Student: The target is a phosphopantetheine-binding protein from Actinoalloteichus, possibly just one domain of it: MNHDHDHLENTLRDVLVSTLELGVPRDTVPARGLLDTLGLDSVSCVRFLLAVEREFDIEIGDEDLTPQLVDDLAVLADYVRARTSTANTG

The starting design is an 86-residue minibinder: RLERILDKVVAKIRELQDEIIREIREGHHEERIRELIKRFYRLEFDFREAVRDEEYGEEAARIVRRIIRMAISQIKEIIEEVERRQ

This is the structural model for those sequences.
């Protein structure tokens, strides 16, 4: 269902805007092509992913810490969902 | 003090990444680009030593490692893009 993806993706947009202090409404953040559209460098990507780790209480492994994980919110949302689903037993 | 040290290394990482990307786009030799990439590892090492005894120094070092790995990954994508066009 698109609604579940929309909710998590919008939460990720909120985290992005807040963490990087973009000063824009979350609706202006596109679902993909984030690196070029927002001009995200390695520092900004890591700051965002660290904030995602904190928001969802997950650990993103070094092997998964890639520009591709940041560039597409659907990909990031799937990643977060998979790791929070395994952690929801705690 | 830790925050200032972190800010300095972050600035150096950004400058180095910009220089490497410029070298790749100008078509410079692979050896030159590889040498510049090695400077990331030197920055990481120097930072870890500078914060070794700092409170939260290990966490800061982990952050710097992650930033450098992200930067190298972005650089590798640019290299692959340029090679596909040649």
């Amino acid at each position: 269902m698109n609604h579940d993806h929309d909710h998590l993706e919008n939460t990720l947009r909120d985290v992005l805007v807040s963490t990087l202090e973009l000063g824009v409404p979350r609706d202006t953040v596109p679902a993909r092509g984030l690196l070029d559209t927002l001009g995200l460098d390695s520092v900004s990507c890591v700051r965002f992913l660290l904030a995602v780790e904190r928001e969802f209480d997950i650990e993103i492994g070094d092997e998964d810490l890639t520009p591709q994980l940041v560039d597409d919110l659907a990909v990031l949302a799937d990643y977060v969902r998979a790791r929070t689903s395994t952690a929801n037993t705690g | 003090r830790l925050e200032r040290i972190l800010d300095k290394v972050v600035a150096k990482i950004r400058e180095l990444q910009d220089e490497i990307i410029r070298e790749i786009r100008e078509g410079h030799h692979e050896e030159r680009i590889r040498e510049l990439i090695k400077r990331f590892y030197r920055l990481e090492f120097d930072f870890r030593e500078a914060v070794r005894d700092e409170e939260y120094g290990e966490e800061a070092a982990r952050i710097v490692r992650r930033i450098i790995r992200m930067a190298i990954s972005q650089i590798k994508e640019i290299i692959e893009e340029v090679e596909r066009r040649q």

How does it sit?

Tutor: The structures and every gain or loss in binding here come from computation, with no measurement to confirm them. Binder helix 1 brings V10, R14 and Q17 to the target's D41, S42 and V43. Along helix 3, binder I63, I67 and M70 cover a largely nonpolar patch around target V46, while R62, R65 and R66 pair with the target's acidic E53, E59 and D62. Farther along, binder S73, Q74 and E77 meet target P67. Each step is compared with the reference, the best design so far.

Student: What do R65N, R66M and Q74N do to the binder?

Tutor: It is predicted to bind far more weakly, and no reliable placement emerges. The arginines formed salt bridges with target D62, R66 also with E53, and Q74 hydrogen-bonded to the backbone of target S42. Neutral replacements cannot form salt bridges, a plausible cost, though the substitutions share the blame.

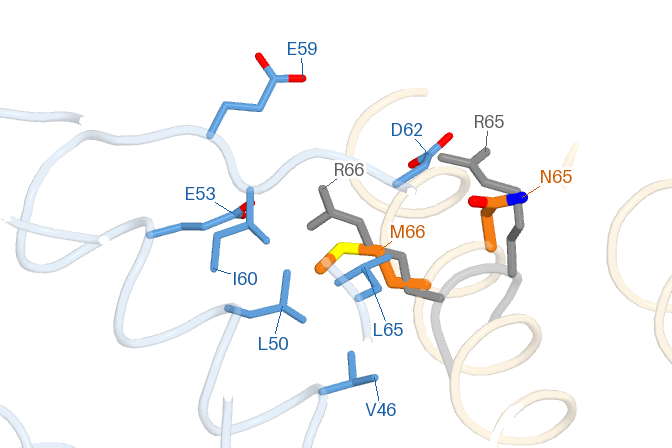
R66M and R65N near target E53, D62 and L65, with old side chains gray, new ones orange and target residues blue. In every panel, a dashed line is a polar contact in that particular model; the description keeps to bonds found in a majority of the models.

Student: And Q74M alone?

Tutor: This variant is predicted to bind more tightly and becomes the reference. Methionine gives up the hydrogen bond to target S42, but keeps touching P67 and lies against D41, S42 and C45. Broader contact from a flexible, nonpolar chain apparently outweighs the lost bond.

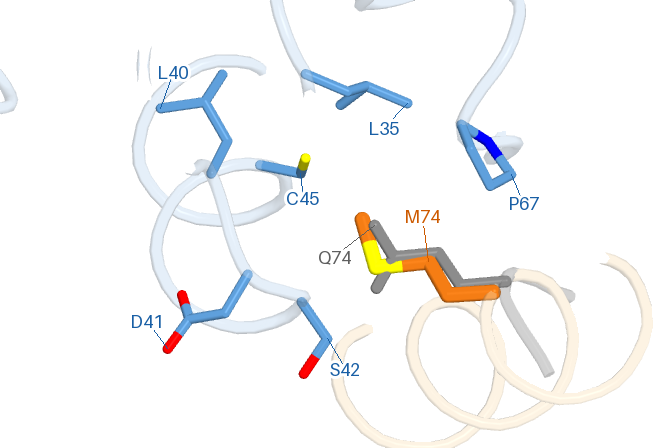
Q74M beside target D41, S42, C45 and P67.

Student: What about A71H, also in helix 3?

Tutor: Much weaker binding is predicted. Alanine only grazed target S42, whereas histidine presses against it and makes a hydrogen bond. But binder Q17 loses its own bond to S42, and R14 its contact with target V43. The ring probably crowds helix 1 out of position.

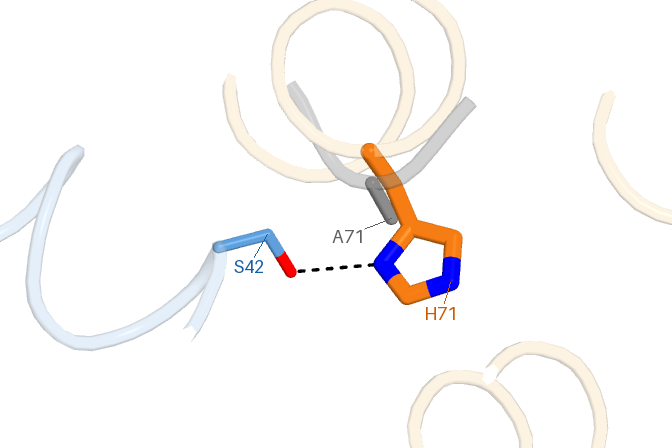
A71H next to target S42.

Student: How do Q17E, I21T and S73R fare?

Tutor: Together they are predicted to bind more tightly, so all join Q74M in the reference. Binder S73 touched only target P67; arginine adds contact with T66 and hydrogen bonds to the backbone of D62 and L65. Binder E17 keeps the bond to target S42 and adds one to its backbone, despite lying near the like-charged D41. Position 21 has no lasting target contact either way, and binder R66 slips off target V46. The new bonds may explain the gain, but no substitution is isolated.

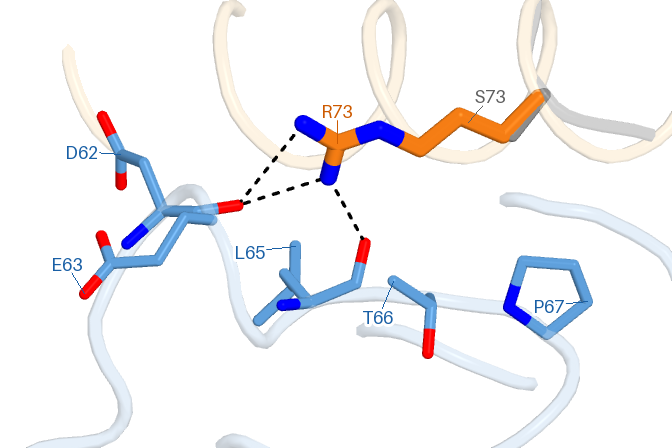
S73R with target D62, L65, T66 and P67.

Student: What happens with R66Y, A71S and E77K?

Tutor: The prediction is weaker binding. Tyrosine rests on target V46, L50 and L65, but forfeits arginine's salt bridges to E53 and D62 and its hydrogen bond to the I60 backbone. Binder K77 touches target P67 instead of bonding to Q68, and S71 stays marginal. Binder R62 switches from target E59 to E53. Nonpolar contact seems a poor trade for the polar links.

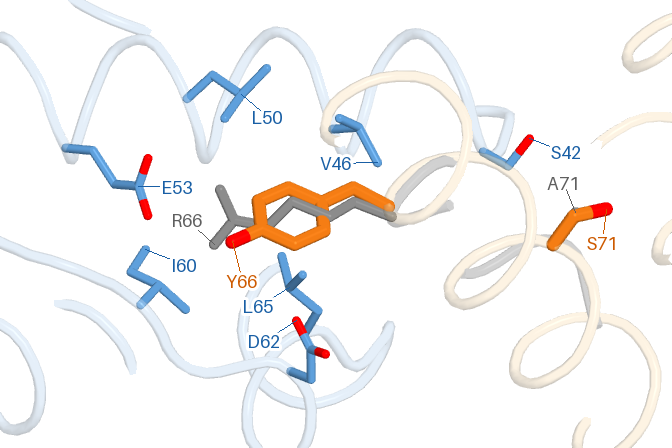
R66Y and A71S with target S42, V46, L50, E53 and D62.

Student: And R62K, M70I and R73T?

Tutor: They are predicted to weaken binding. Lysine is still positive, yet does not sustain the salt bridge to target E59. Isoleucine loses methionine's contacts with target V46, T66 and P67, and threonine keeps only P67, without arginine's backbone bonds. Each new side chain is shorter, so reach may be the common problem.

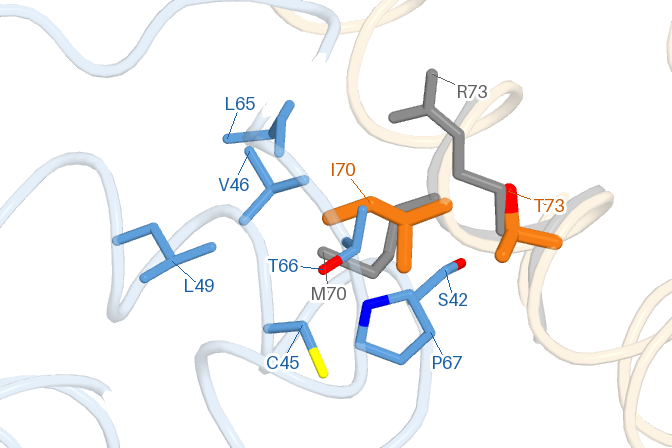
M70I and R73T facing target S42, C45, L65 and P67.

Student: What comes of E17V, R62Q and M70L?

Tutor: This design is predicted to bind much more weakly, with its position left uncertain. Valine cannot reproduce E17's side-chain hydrogen bonds to target S42, glutamine lacks the charge to pair with E59, and leucine reshapes a central contact. Any could contribute.

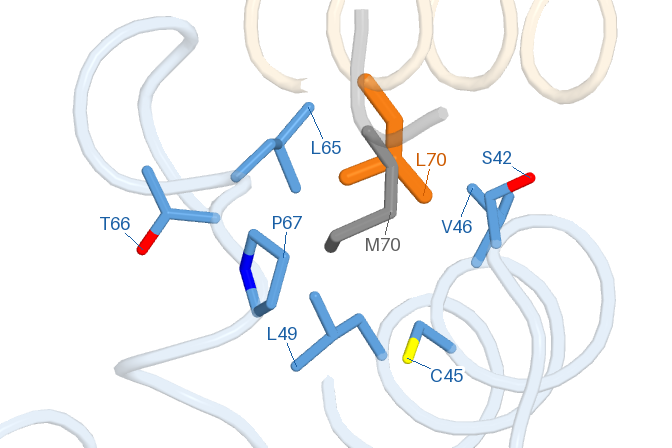
M70L among target S42, C45, V46 and L65.

Student: How about I63L, R66Q and M70D?

Tutor: Predicted binding drops sharply, and there is no trustworthy arrangement to inspect. Binder I63 lay against target L50, which leucine might manage too. More suspect are the loss of R66's salt bridges and an aspartate where methionine covered target C45, V46 and L65, since burying an unpaired charge is costly.

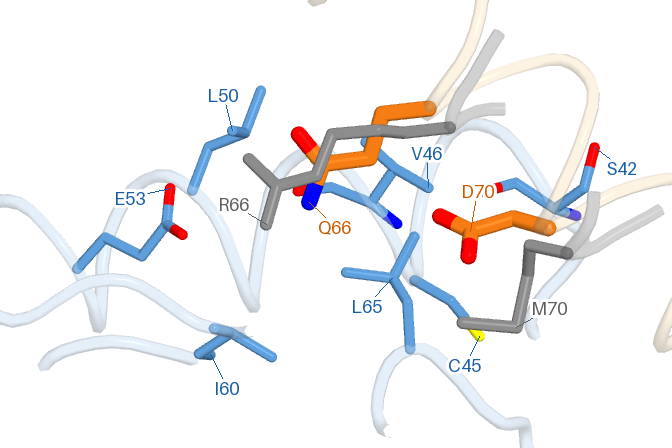
M70D and R66Q, laid onto the earlier design's pose, near target C45, V46, E53 and L65.

Student: What follows from V10T, E17D and R65F?

Tutor: A far weaker binder, by prediction. The more polar threonine hardly meets target V43, where valine sat snugly. Aspartate, a carbon shorter than glutamate, loses the hydrogen bonds to target S42, and phenylalanine abandons the salt bridge to D62. Both contacting helices lose some hold, which may explain the size of the drop.

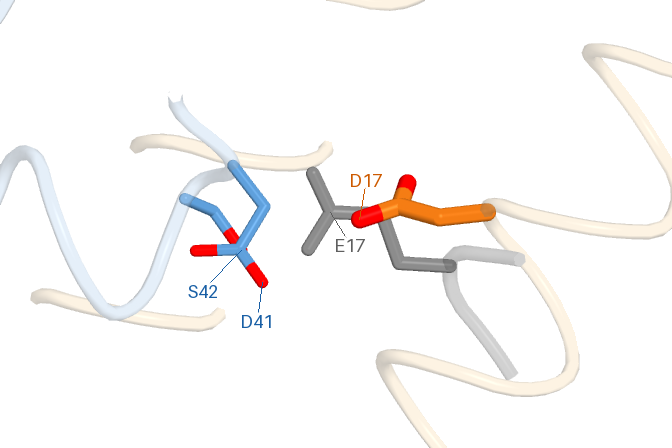
E17D beside target D41 and S42.

Student: Does R69I change anything?

Tutor: Predicted binding is about the same, so the reference stands. Arginine only brushed target D62; isoleucine sits against it, while binder R73 loses contact with target P67. Unlike R65 and R66, this arginine had no salt bridge to lose.

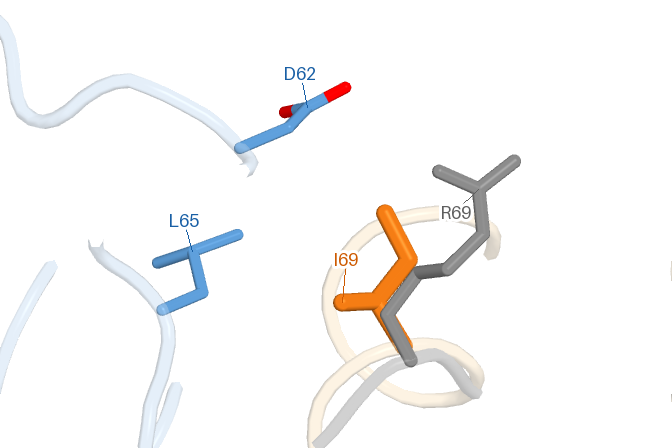
R69I near target D62 and L65.

Student: And R65Y, I67L and M70L?

Tutor: The variant is predicted to bind far more weakly. Tyrosine cannot keep the salt bridge to target D62, binder L67 loses target S42, and L70 loses L65. Elsewhere, binder R62 parts from target E59, and R73 from T66 and P67. Even conservative nonpolar swaps may unsettle the helix, though the lost charge could matter as much.

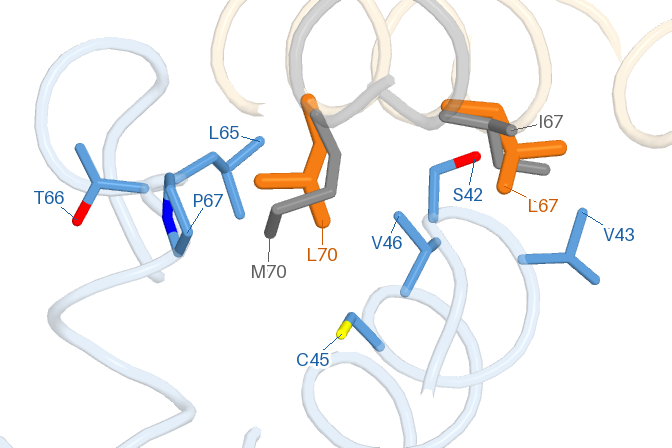
M70L and I67L against target S42, V43, V46 and L65.

Student: What about D46N, in binder helix 2?

Tutor: It leaves predicted binding essentially unchanged and is not kept. Neither side chain holds a contact with the target. Binder E17 eases off target D41, with no evident cost.

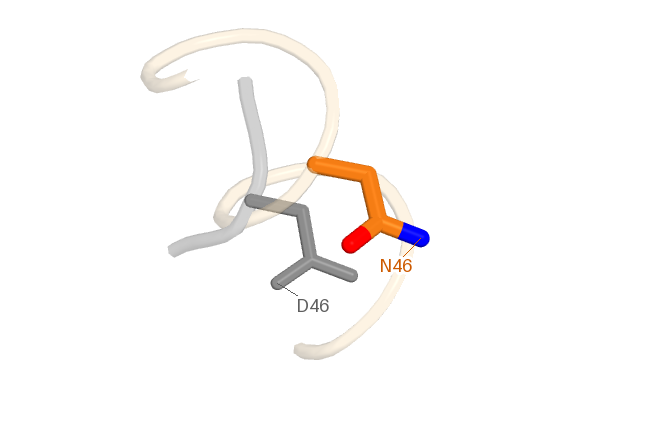
D46N, with no target residue close enough to draw.

Student: And K12R, in helix 1?

Tutor: No real difference is predicted, so lysine stays. The charge is preserved, and neither residue engages the target.

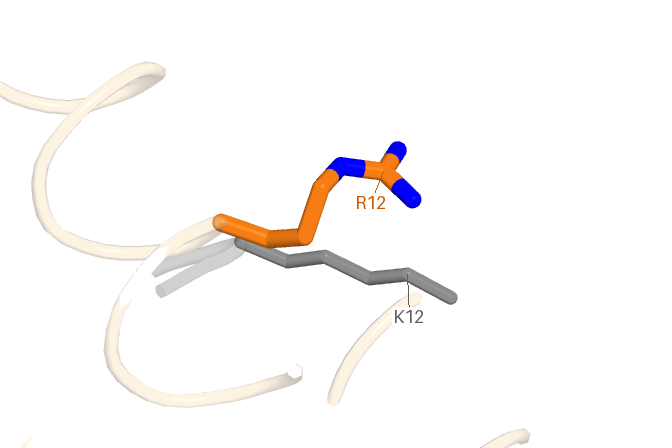
K12R, with no target residue near enough to show.

Student: What does D7E do?

Tutor: The two designs are predicted to bind about equally, and the reference remains. Even with its extra carbon, glutamate finds no steady partner on the target.

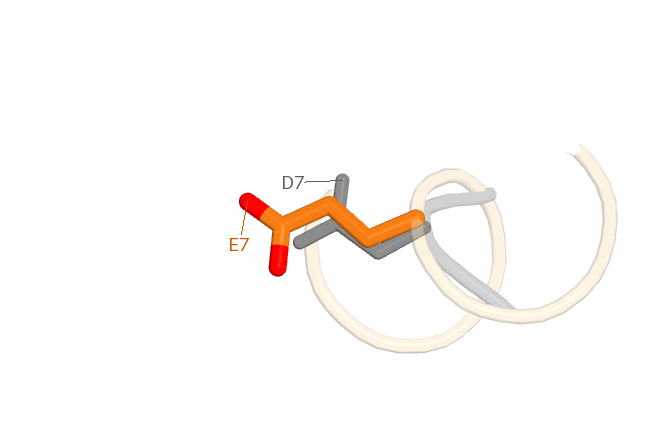
D7E, with no target residue within drawing range.

Student: How do I63F, R73H and M74L turn out?

Tutor: They are predicted to make the design bind more weakly. Phenylalanine keeps target L50 and adds V46, while leucine trades target D41 and C45 for L35. Histidine still touches target T66 and P67 but lacks arginine's backbone hydrogen bonds. Those bonds may be what is missed, although the other substitutions cannot be cleared.

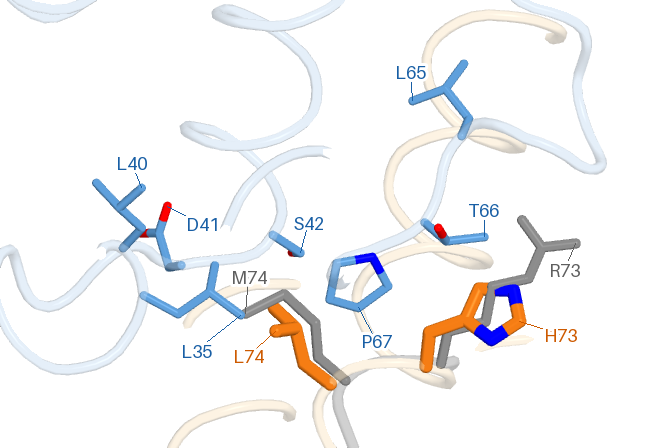
M74L and R73H with target L35, S42, T66 and P67.

Student: What of E17K, I67D and R73N?

Tutor: Binding is predicted to be much weaker, and the model cannot place the binder with confidence. Aspartate puts a charge where isoleucine met target V43 and V46. Lysine cannot accept hydrogen bonds from target S42 as glutamate can, and asparagine is probably too short for arginine's backbone partners.

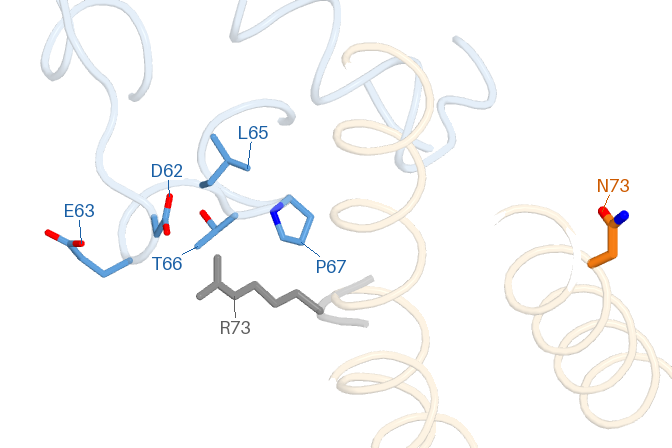
R73N, laid onto the earlier design's pose, near target D62, L65, T66 and P67.

Student: And R14V, I63N and A71G?

Tutor: Here the prediction is a weaker interaction. Binder R14 formed a salt bridge with target D41, bonded to S44 and leaned on V43; valine scarcely reaches that stretch. Asparagine still touches target L50, and glycine, like alanine, skims S42. Binder R66 regains target V46, but R62 loses E59. Losing R14 is the most visible cost, though not an isolated one.

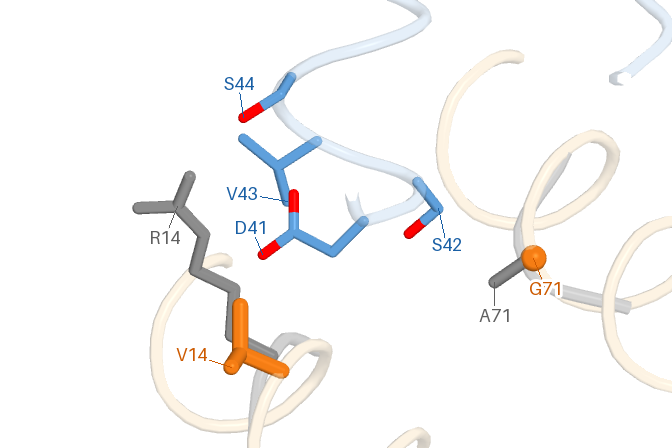
R14V and A71G with target D41, S42, V43 and S44.

Student: What does M70I do by itself?

Tutor: It is predicted to bind far more weakly. Isoleucine keeps target S42, C45, V46 and L65 but misses T66 and P67. Binder E17 also fits less closely against target S42, and R62 loses its bridge to E59. This substitution is isolated, and suggests that methionine's long, unbranched chain helps seat the whole interface. The contacts do not explain why the earlier combination containing M70I suffers less.

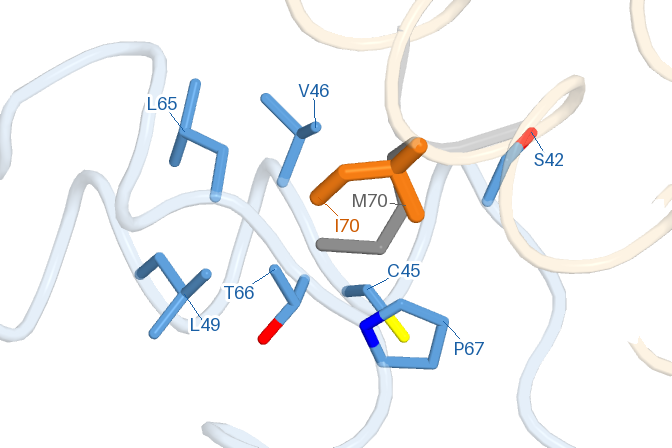
M70I among target C45, V46, L65, T66 and P67.

Student: And I13V, M70A and R73H?

Tutor: A large loss in binding is predicted, with no dependable pose. Binder I13 only grazed target S42, so the likelier causes are alanine leaving methionine's space unfilled and histidine lacking arginine's reach.

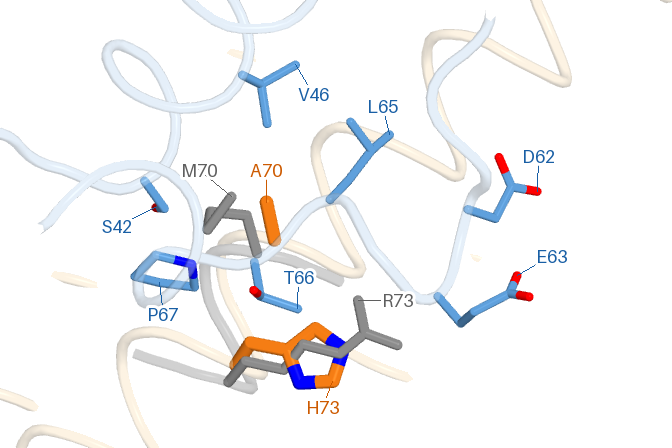
M70A and R73H near target S42, V46, D62, L65 and P67.

Student: Which design is best overall?

Tutor: The one carrying Q17E, I21T, S73R and Q74M, which has a confidently modelled interface and is predicted to bind far more tightly than the start: RLERILDKVVAKIRELEDEITREIREGHHEERIRELIKRFYRLEFDFREAVRDEEYGEEAARIVRRIIRMAIRMIKEIIEEVERRQ

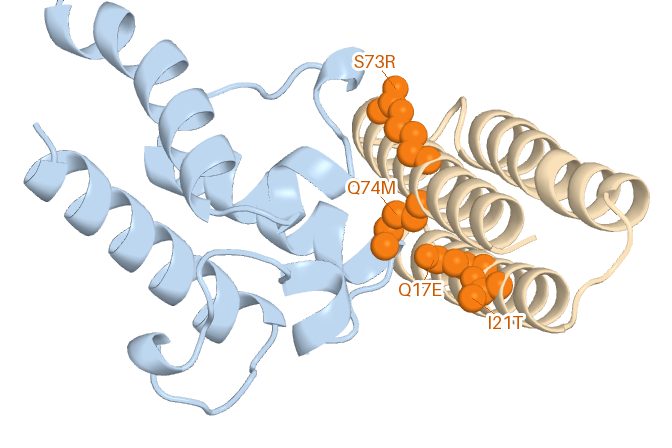
The final complex, with the target pale blue, the binder pale orange and side chains that differ from the start as orange spheres.

Student: So what does this target want from a binder?

Tutor: The predictions favor a nonpolar center with long polar side chains around it. Binder M70 spans the target from S42 and C45 to L65 and P67, M74 extends that cover, and V10, I63 and I67 meet target V43, V46 and L50. Arginines at binder positions 14, 62, 65 and 66 pair with the target's acids, R73 reaches its backbone, E17 bonds to S42, and E77 to Q68. Much of this rests on combined substitutions; the clearest single results support methionine at 70 and 74 and warn against histidine's bulk at 71. The predictions also discourage charges in the nonpolar patch and shortening or neutralizing those arginines, while the substitutions tried at 7, 12, 46 and 69 make little difference.